A nanobody against a bacterial cytoplasmic protein

The target, a bacterial cytoplasmic protein or possibly one domain of it: MNVGVARVSLRLPENMSLKGKRQVLKSITGRVRSRFDVAVAEVDDNDAWQLATIGVCTISNDKRHSNQVLSRVIDFIVNGHFDAEILDYNIEIIDV

The starting nanobody, numbered sequentially along its chain: EVQLVESGGGLVQAGGSLRLSCVASGITLAGTFNAWYRQPPGNERDWVATIILSITQYADSVKGRFTVSRDNAKNTLYLQMNSLEPEDTATYYCWDASADIWGQGTLVTVSS

Predicted starting complex, target first:
């Protein structure tokens, strides 16, 4: 059994407030949660208006499947017409 | 029709180099999440490298030896493999996350 964990760092270039940041992140996390069988939340960078980190995780018996699911989530975030730019990502598959 | 076609595999001596190519048709690779996986003989298909935009990630076993890149004008994904080891022997597959499709694979055999 494994837990797949993705960490996605974003820049919000048009954002001018913490309220605006929360609205963009709520849109991203909501759309991800509705489309993929994953847990997703904002993690870290809470004080910066133009920076955000999203955590995504999934559980399965197949490390390839977990990697593919998380890869598809990142692809969706980049191409989903959000007011956000990807800065970095990391995927880890953890045996549990 | 959407298709990925790998090429560039072959027999190489340990310490040698190969460059694999993955040509896409029916989709545009620019802006999508692309990956290389490999399947060693008698084993499961394992992740090797990923690229989206200019951001790359590598499996620990290939870091420093392999480089993934994309030529958007040629709609082609590359894997440059240096300092090859017998443990790198596998069929190598490219994958596109947006279309969720695989290529047919190209065989790399590394002899000692």
């Amino acid at each position: 059994m494994n837990v797949g964990v993705a960490r996605v760092s974003l820049r919000l270039p048009e954002n001018m407030s913490l309220k605006g940041k929360r609205q963009v992140l709520k849109s991203i996390t909501g759309r991800v949660r509705s489309r993929f069988d994953v847990a997703v939340a904002e993690v870290d960078d809470n004080d910066a208006w133009q920076l955000a980190t999203i955590g995504v995780c999934t559980i399965s018996n197949d490390k390839r499947h977990s990697n593919q699911v998380l890869s598809r989530v990142i692809d969706f975030i980049v191409n989903g017409h959000f007011d956000a730019e990807i800065l970095d990502y990391n995927i880890e598959i953890i045996d549990v | 029709e959407v298709q990925l076609v790998e090429s560039g595999g072959g027999l190489v001596q340990a310490g040698g180099s190969l460059r694999l190519s993955c040509v896409a048709s029916g989709i545009t690779l620019a802006g999508t999440f692309n990956a290389w996986y490999r399947q060693p003989p008698g084993n499961e298909r394992d992740w090797v490298a990923t690229i989206i935009l200019s951001i790359t990630q590598y499996a620990d076993s290939v870091k420093g030896r392999f480089t993934v890149s994309r030529d958007n004008a040629k709609n082609t994904l590359y894997l440059q493999m240096n300092s090859l080891e017998p443990e790198d022997t596998a069929t190598y597959y490219c994958w596109d996350a947006s279309a969720d499709i695989w290529g047919q694979g190209t065989l790399v055999t590394v002899s000692s």

All structures and outcomes here were computed, and no affinity was measured.

1. N34L together with S98R was predicted to benefit binding relative to the starting design. Ser98, in the nanobody's CDR3, had made a hydrogen bond to Asp75 on a target helix. Arg98 formed a salt bridge with that aspartate, reached on to hydrogen-bond with the target's Asn79, and lay against both side chains. Position 34, in CDR1, had no lasting contact with the target as either asparagine or leucine. Nearby, the binder's Leu53 picked up the target's Val78 and its Gln57 bonded to Asp88, while Trp47, Ala97 and Trp102 each gave up some packing. A long, positive side chain beside an acidic one was the most obvious source of the gain, but the swaps came together and their shares could not be separated. Both were carried forward in the current lead.

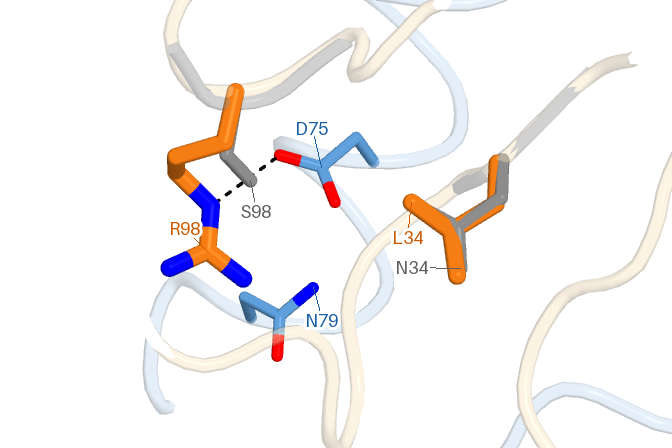
The S98R and N34L swaps, with old side chains in gray, new ones in orange, and the target's Asp75 and Asn79 in blue. Dashes in these pictures mark polar contacts in a single prediction; a bond that most other predictions lack is treated as absent in the text.

2. The D100H candidate was predicted to bind far more weakly than the current lead. Asp100, in CDR3, had only grazed the target's Gln68 and Arg72, and with histidine there the complex could not be modelled with confidence. So light a contact did not explain so large a loss. The aspartate's negative charge may have complemented Arg72 at a distance or helped to shape the loop. The swap was dropped.

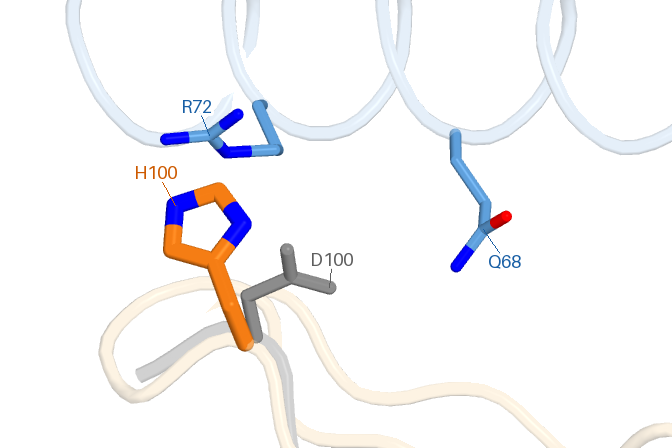
D100H laid onto the earlier design's pose, with the target's Gln68 and Arg72.

3. For T32I with F33W, the prediction was a large loss of affinity. Both positions lay in CDR1. Thr32 had only brushed the target's Asp75 and Asn79, but Phe33 sat at the heart of the interface, with its ring against Ser71, Ile74 and Asp75 of the helix and Tyr89 of the adjoining strand, and its backbone hydrogen-bonded to Asp75. The candidate had no reliable bound arrangement. A larger ring in such an enclosed spot was the natural suspect, although this pair could not clear the isoleucine. Neither swap was kept.

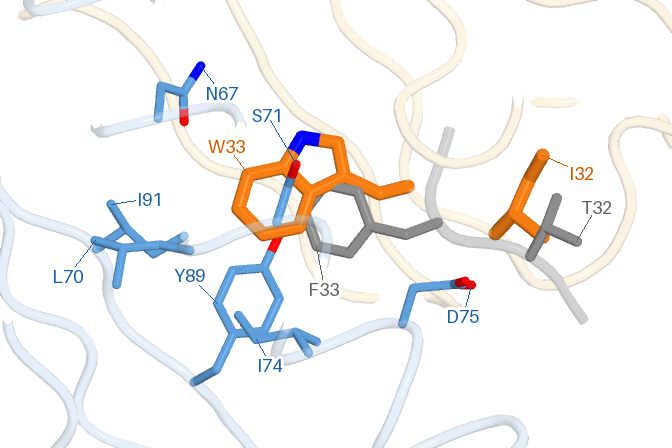
F33W and T32I, with target residues including Ser71, Ile74, Asp75 and Tyr89.

4. The predicted effect of F33W with R98Y was much weaker binding. Again no dependable model of the complex emerged. Besides enlarging the binder's central ring, this candidate replaced Arg98 with a neutral aromatic residue, which could offer a hydrogen bond but no salt bridge to the target's Asp75. Both residues that gripped that aspartate had thus been altered at once, and either change might have been enough. The current lead stood.

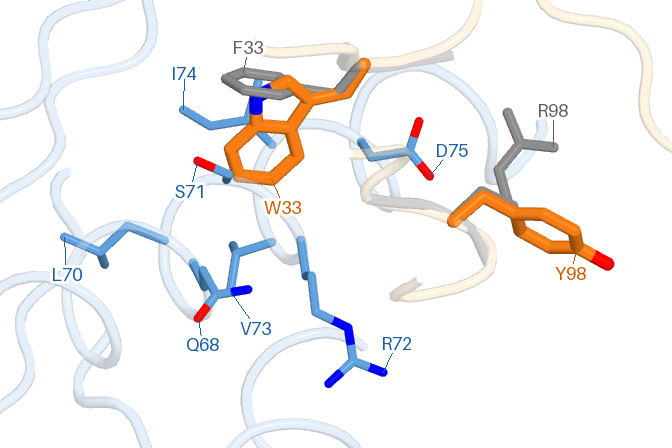
F33W and R98Y laid onto the earlier design's pose, with target residues including Ser71, Arg72, Ile74 and Asp75.

5. W95M combined with R98E was predicted to be highly detrimental to binding. Trp95, in CDR3, had spread its ring system over Gln68, Ser71 and Arg72 of the target helix, a broad surface that a slim, flexible methionine would struggle to cover. Glutamate at position 98 would also bring a negative charge toward the target's Asp75, turning attraction into repulsion. With no trustworthy placement of the nanobody, both explanations remained inferences, and the pair was discarded.

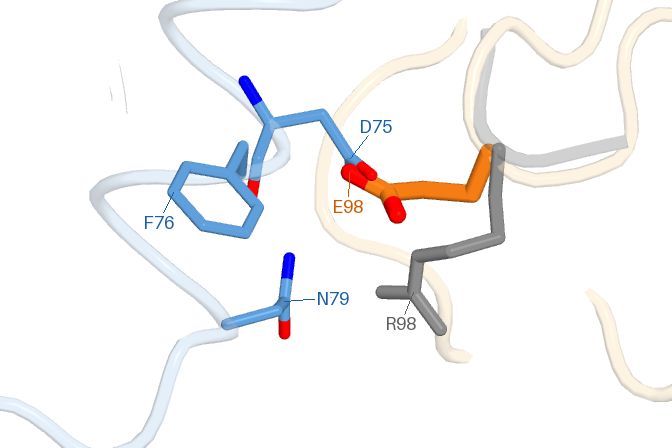
R98E laid onto the earlier design's pose, with the target's Asp75, Phe76 and Asn79.

6. With L53F, modelled binding was weaker than that of the current lead. Leu53, in CDR2, had rested on the target's Val78. The phenylalanine kept that contact and extended to Ile86, and the binder's Ile55 now leaned on Asp88, but the hydrogen bond from the binder's Gln57 to Asp88 disappeared. The ring suited its hydrophobic neighbours chemically, yet its bulk may have nudged the loop into a poorer fit along the strand. Leucine stayed.

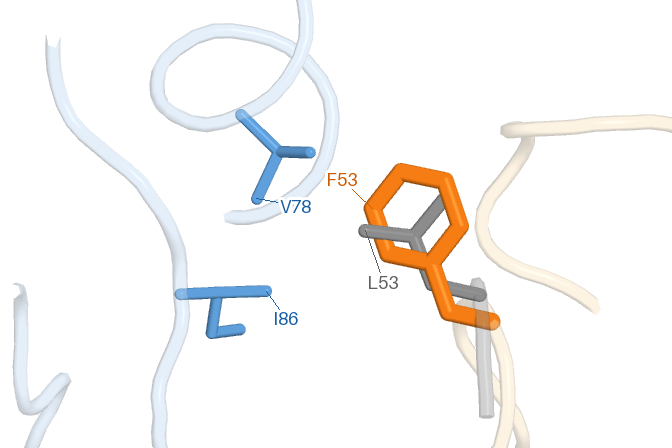
L53F, with the target's Val78 and Ile86.

7. For R98N, the computed outcome was a steep fall in affinity. Asn98 still touched the target's Asp75 and hydrogen-bonded to it, but the salt bridge was gone, as was all contact with Asn79. The binder's Ala97 and Asp100 made new contacts with the target's Arg72, while its Tyr37 let go of Arg64 and its Leu53 of Val78. This swap tested position 98 alone and suggested that a hydrogen bond was not enough. Arginine's charge and reach both seemed to count, which also fitted the candidates carrying tyrosine or glutamate there. Arg98 was retained.

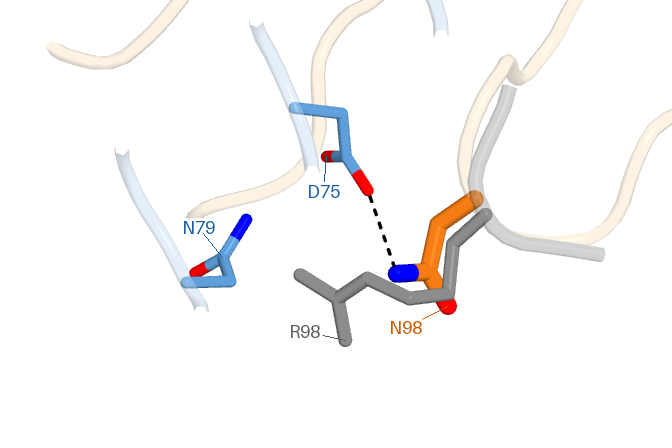
R98N, with the target's Asp75 and Asn79.

8. G31L was expected to make binding much weaker. Gly31, in CDR1, had hydrogen-bonded through its backbone to the target's Asn79, and the leucine candidate gave no convincing complex. Glycine allows a close approach and backbone angles that other residues find costly, so a branched side chain may have crowded the helix or bent the loop out of shape. The current lead kept its glycine.

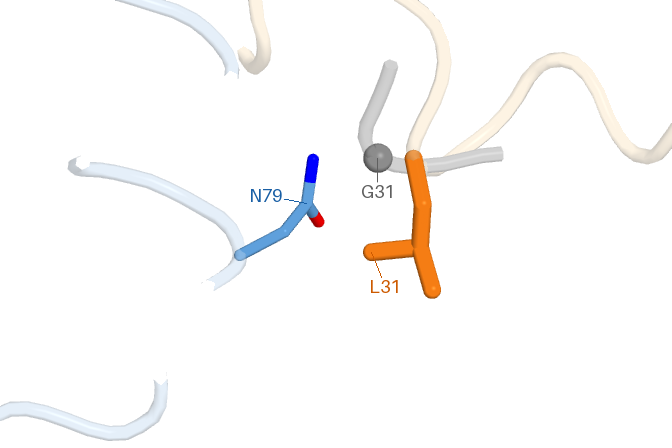
G31L, with the target's Asn79.

9. T32R was predicted to favor binding relative to the current lead. Thr32 had been on the fringe of the target's Asp75 and Asn79, and Arg32 merely skimmed Asp75 without a steady salt bridge. The clearer changes were in CDR3, where the binder's Ala97 came to rest on Ser71 and formed a backbone hydrogen bond to Arg72. The direct contacts at position 32 did little to explain the gain, though a further positive charge near the aspartate may have helped. This candidate became the current lead.

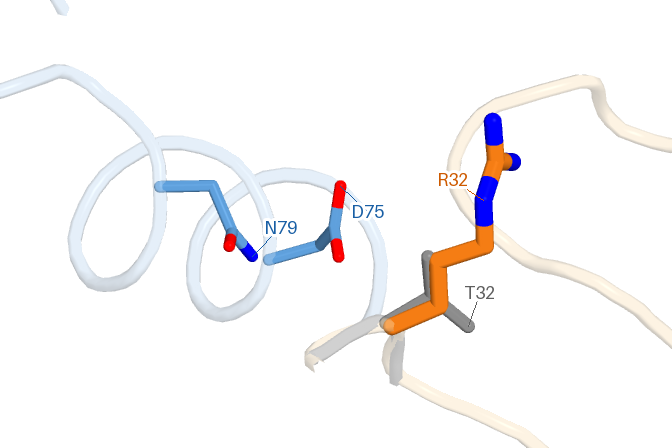
T32R, with the target's Asp75 and Asn79.

10. The candidate carrying F33W and I52F was predicted to bind far less well than the current lead. Ile52, in CDR2, had packed against the target's Val78 and Tyr89, sharing the tyrosine with the binder's Phe33. Enlarging both residues probably overfilled the space between helix and strand, and the nanobody could no longer be placed reliably. Because the tryptophan came with it, nothing could be concluded about Phe52 alone. Both swaps were set aside.

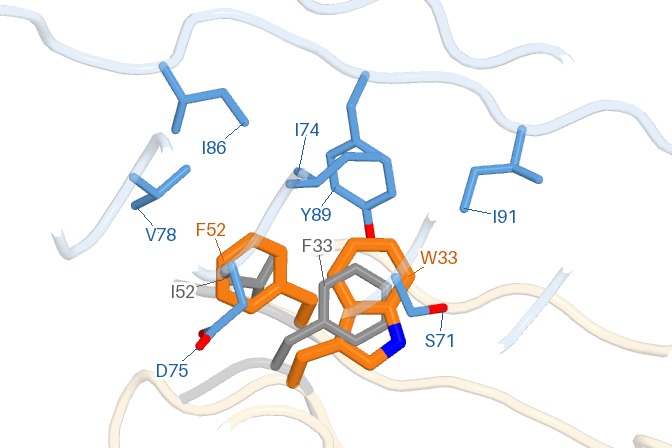
F33W and I52F, with target residues including Ile74, Val78, Ile86 and Tyr89.

11. For T50W, the prediction was a severe loss of affinity. Thr50, in CDR2, had hydrogen-bonded to the target's Tyr89 in the starting design but was only in marginal contact with it in the current lead. Tryptophan might have filled a gap there, yet it yielded no credible bound model. Most likely there was too little room beside Tyr89 for such a large, rigid side chain. The swap was not taken up.

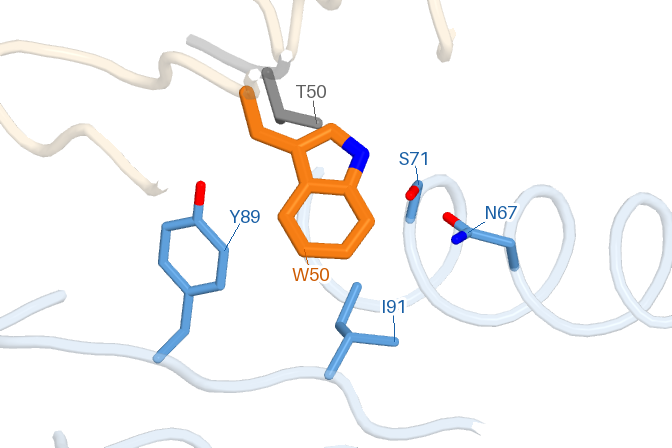
T50W, with the target's Asn67, Ser71, Tyr89 and Ile91.

12. The predicted effect of F33W on its own was far weaker binding. The contacts of Phe33 with the target's Ser71, Ile74, Asp75 and Tyr89 gave way to a complex too uncertain to interpret. This swap was therefore sufficient for a large predicted loss, and the earlier candidates containing it said little about their accompanying swaps. The site appeared to fit a phenyl ring closely, without space for an indole, and Phe33 remained.

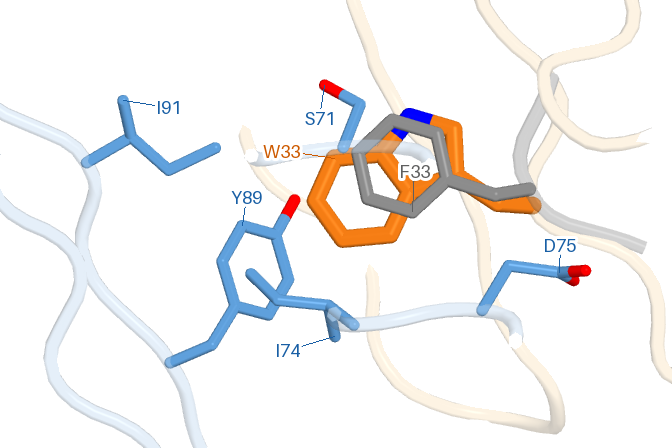
F33W, with the target's Ser71, Ile74, Asp75, Tyr89 and Ile91.

13. T50S was predicted to be beneficial for binding compared with the current lead. Like the threonine, Ser50 made only a glancing contact with the target's Tyr89. The differences lay elsewhere: the binder's Ile52 now reached Ile74, while its Ala97 slipped off Ser71. Removing a methyl group may have let CDR2 settle more closely onto the hydrophobic patch, in keeping with the lack of room suggested by tryptophan. The serine was carried into the current lead.

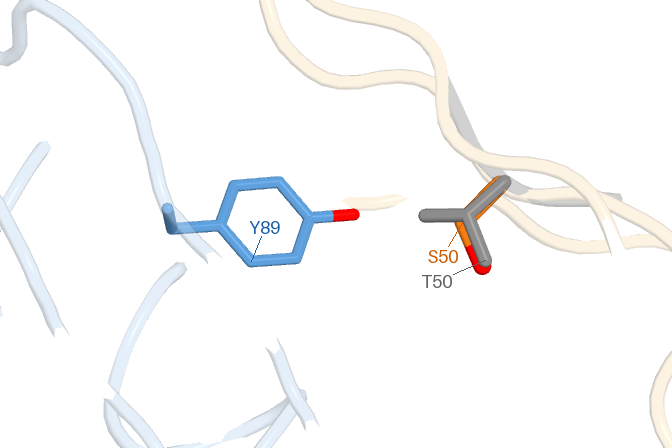
T50S, with the target's Tyr89.

14. The S50Q candidate had weaker computed binding than the current lead. Gln50 did engage the target's Tyr89, both packing against it and hydrogen-bonding to it. However, the binder's Gln57 lost its hold on that tyrosine, and its hydrogen bond moved from the backbone of Tyr89 to that of Ile91. The binder's Tyr37 gained a bond to Asn67 and Ala97 returned to Ser71, while Trp102 left Arg64. The longer side chain seemed to win its own contacts at the expense of the surrounding fit, so Ser50 stayed.

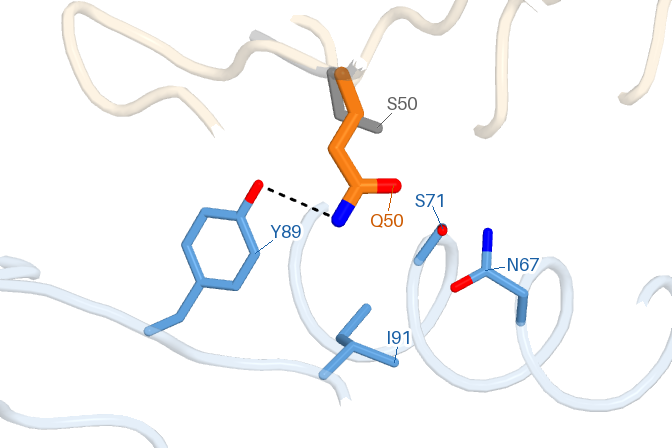
S50Q, with the target's Asn67, Ser71, Tyr89 and Ile91.

15. For W95E, the modelled outcome was a large drop in affinity. The tryptophan's broad contact with the target's Gln68, Ser71 and Arg72 shrank to a hydrogen bond with Gln68, and the glutamate formed no salt bridge with Arg72. The loss spread through CDR3, as Ala97 came away from Arg72 and Arg98 from Asn79. Trp95 probably both covered the helix and braced the loop, a role that the earlier methionine would also have filled poorly. The tryptophan was kept.

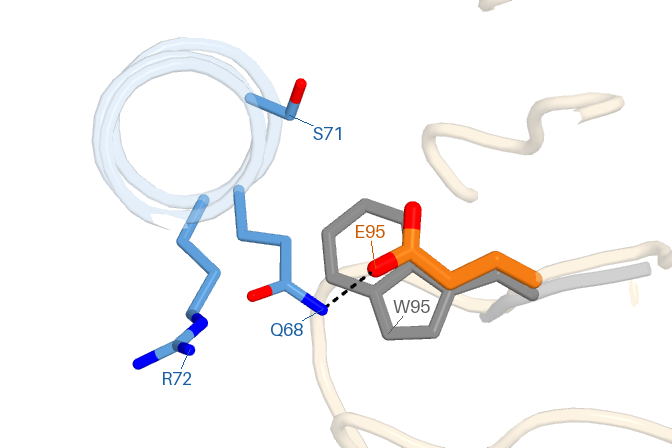
W95E, with the target's Gln68, Ser71 and Arg72.

16. I55L was expected to leave binding about the same. Ile55, in CDR2, had lain on the target's Ile86 and Tyr89, and leucine kept these contacts while adding Leu87 and Asp88. The binder's Gln57 again exchanged the backbone of Tyr89 for that of Ile91, and its Ala97 regained Ser71. This stretch of strand apparently accepted either aliphatic shape, and the wider contact brought no clear advantage. The current lead was unchanged.

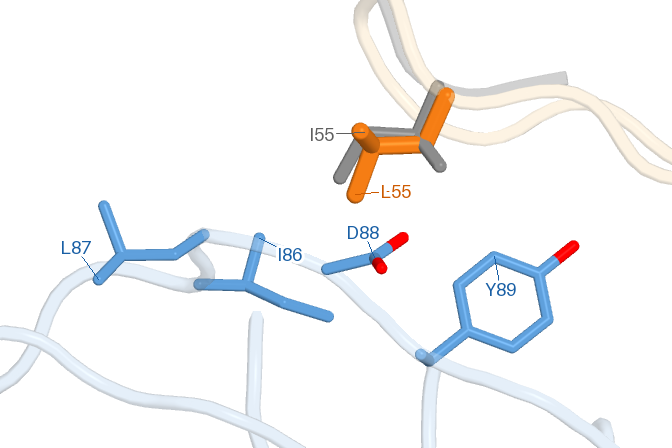
I55L, with the target's Ile86, Leu87, Asp88 and Tyr89.

The best design overall was candidate 13, which carried T32R, N34L, T50S and S98R. It was predicted to bind far better than the starting nanobody, and its interface was modelled with confidence.

Its sequence: EVQLVESGGGLVQAGGSLRLSCVASGITLAGRFLAWYRQPPGNERDWVASIILSITQYADSVKGRFTVSRDNAKNTLYLQMNSLEPEDTATYYCWDARADIWGQGTLVTVSS

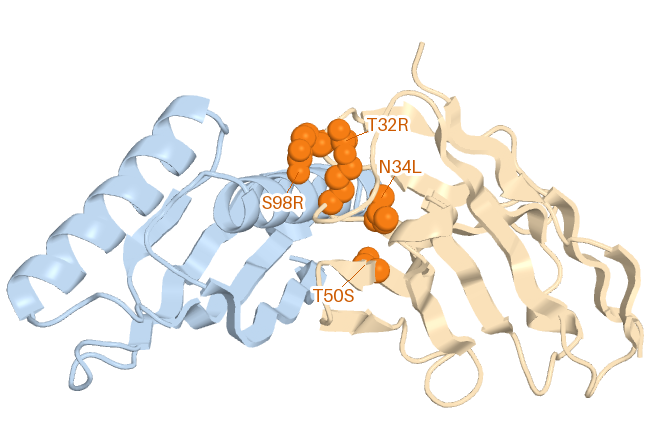
The whole final complex, with the target in pale blue, the binder in pale orange, and side chains that differ from the start as orange spheres.

Taken together, the predictions favored a binder that fitted closely across the target's helix and neighbouring strand. On the helix, they favored Arg98 to pair with Asp75 and reach Asn79, the broad ring system of Trp95 over Gln68, Ser71 and Arg72, and Gly31 with its backbone bonded to Asn79. Between helix and strand, they favored Phe33 against Ile74 and Tyr89, with a small serine at binder position 50. The aliphatic CDR2 residues at 52, 53 and 55 covered the patch formed by the target's Ile74, Val78, Ile86 and Tyr89, with leucine and isoleucine about equal at 55, while the binder's Gln57 bonded to the strand's backbone. The binder's Arg32 and Asp100 were preferred despite little direct contact, and the value of Leu34 was never tested alone.

The predictions went against added bulk at binder positions 31, 33, 50 and 53, and against giving up the arginine at 98, the tryptophan at 95 or the aspartate at 100. Extra contacts at a swapped residue were no guarantee of better predicted binding, particularly when its neighbours lost theirs.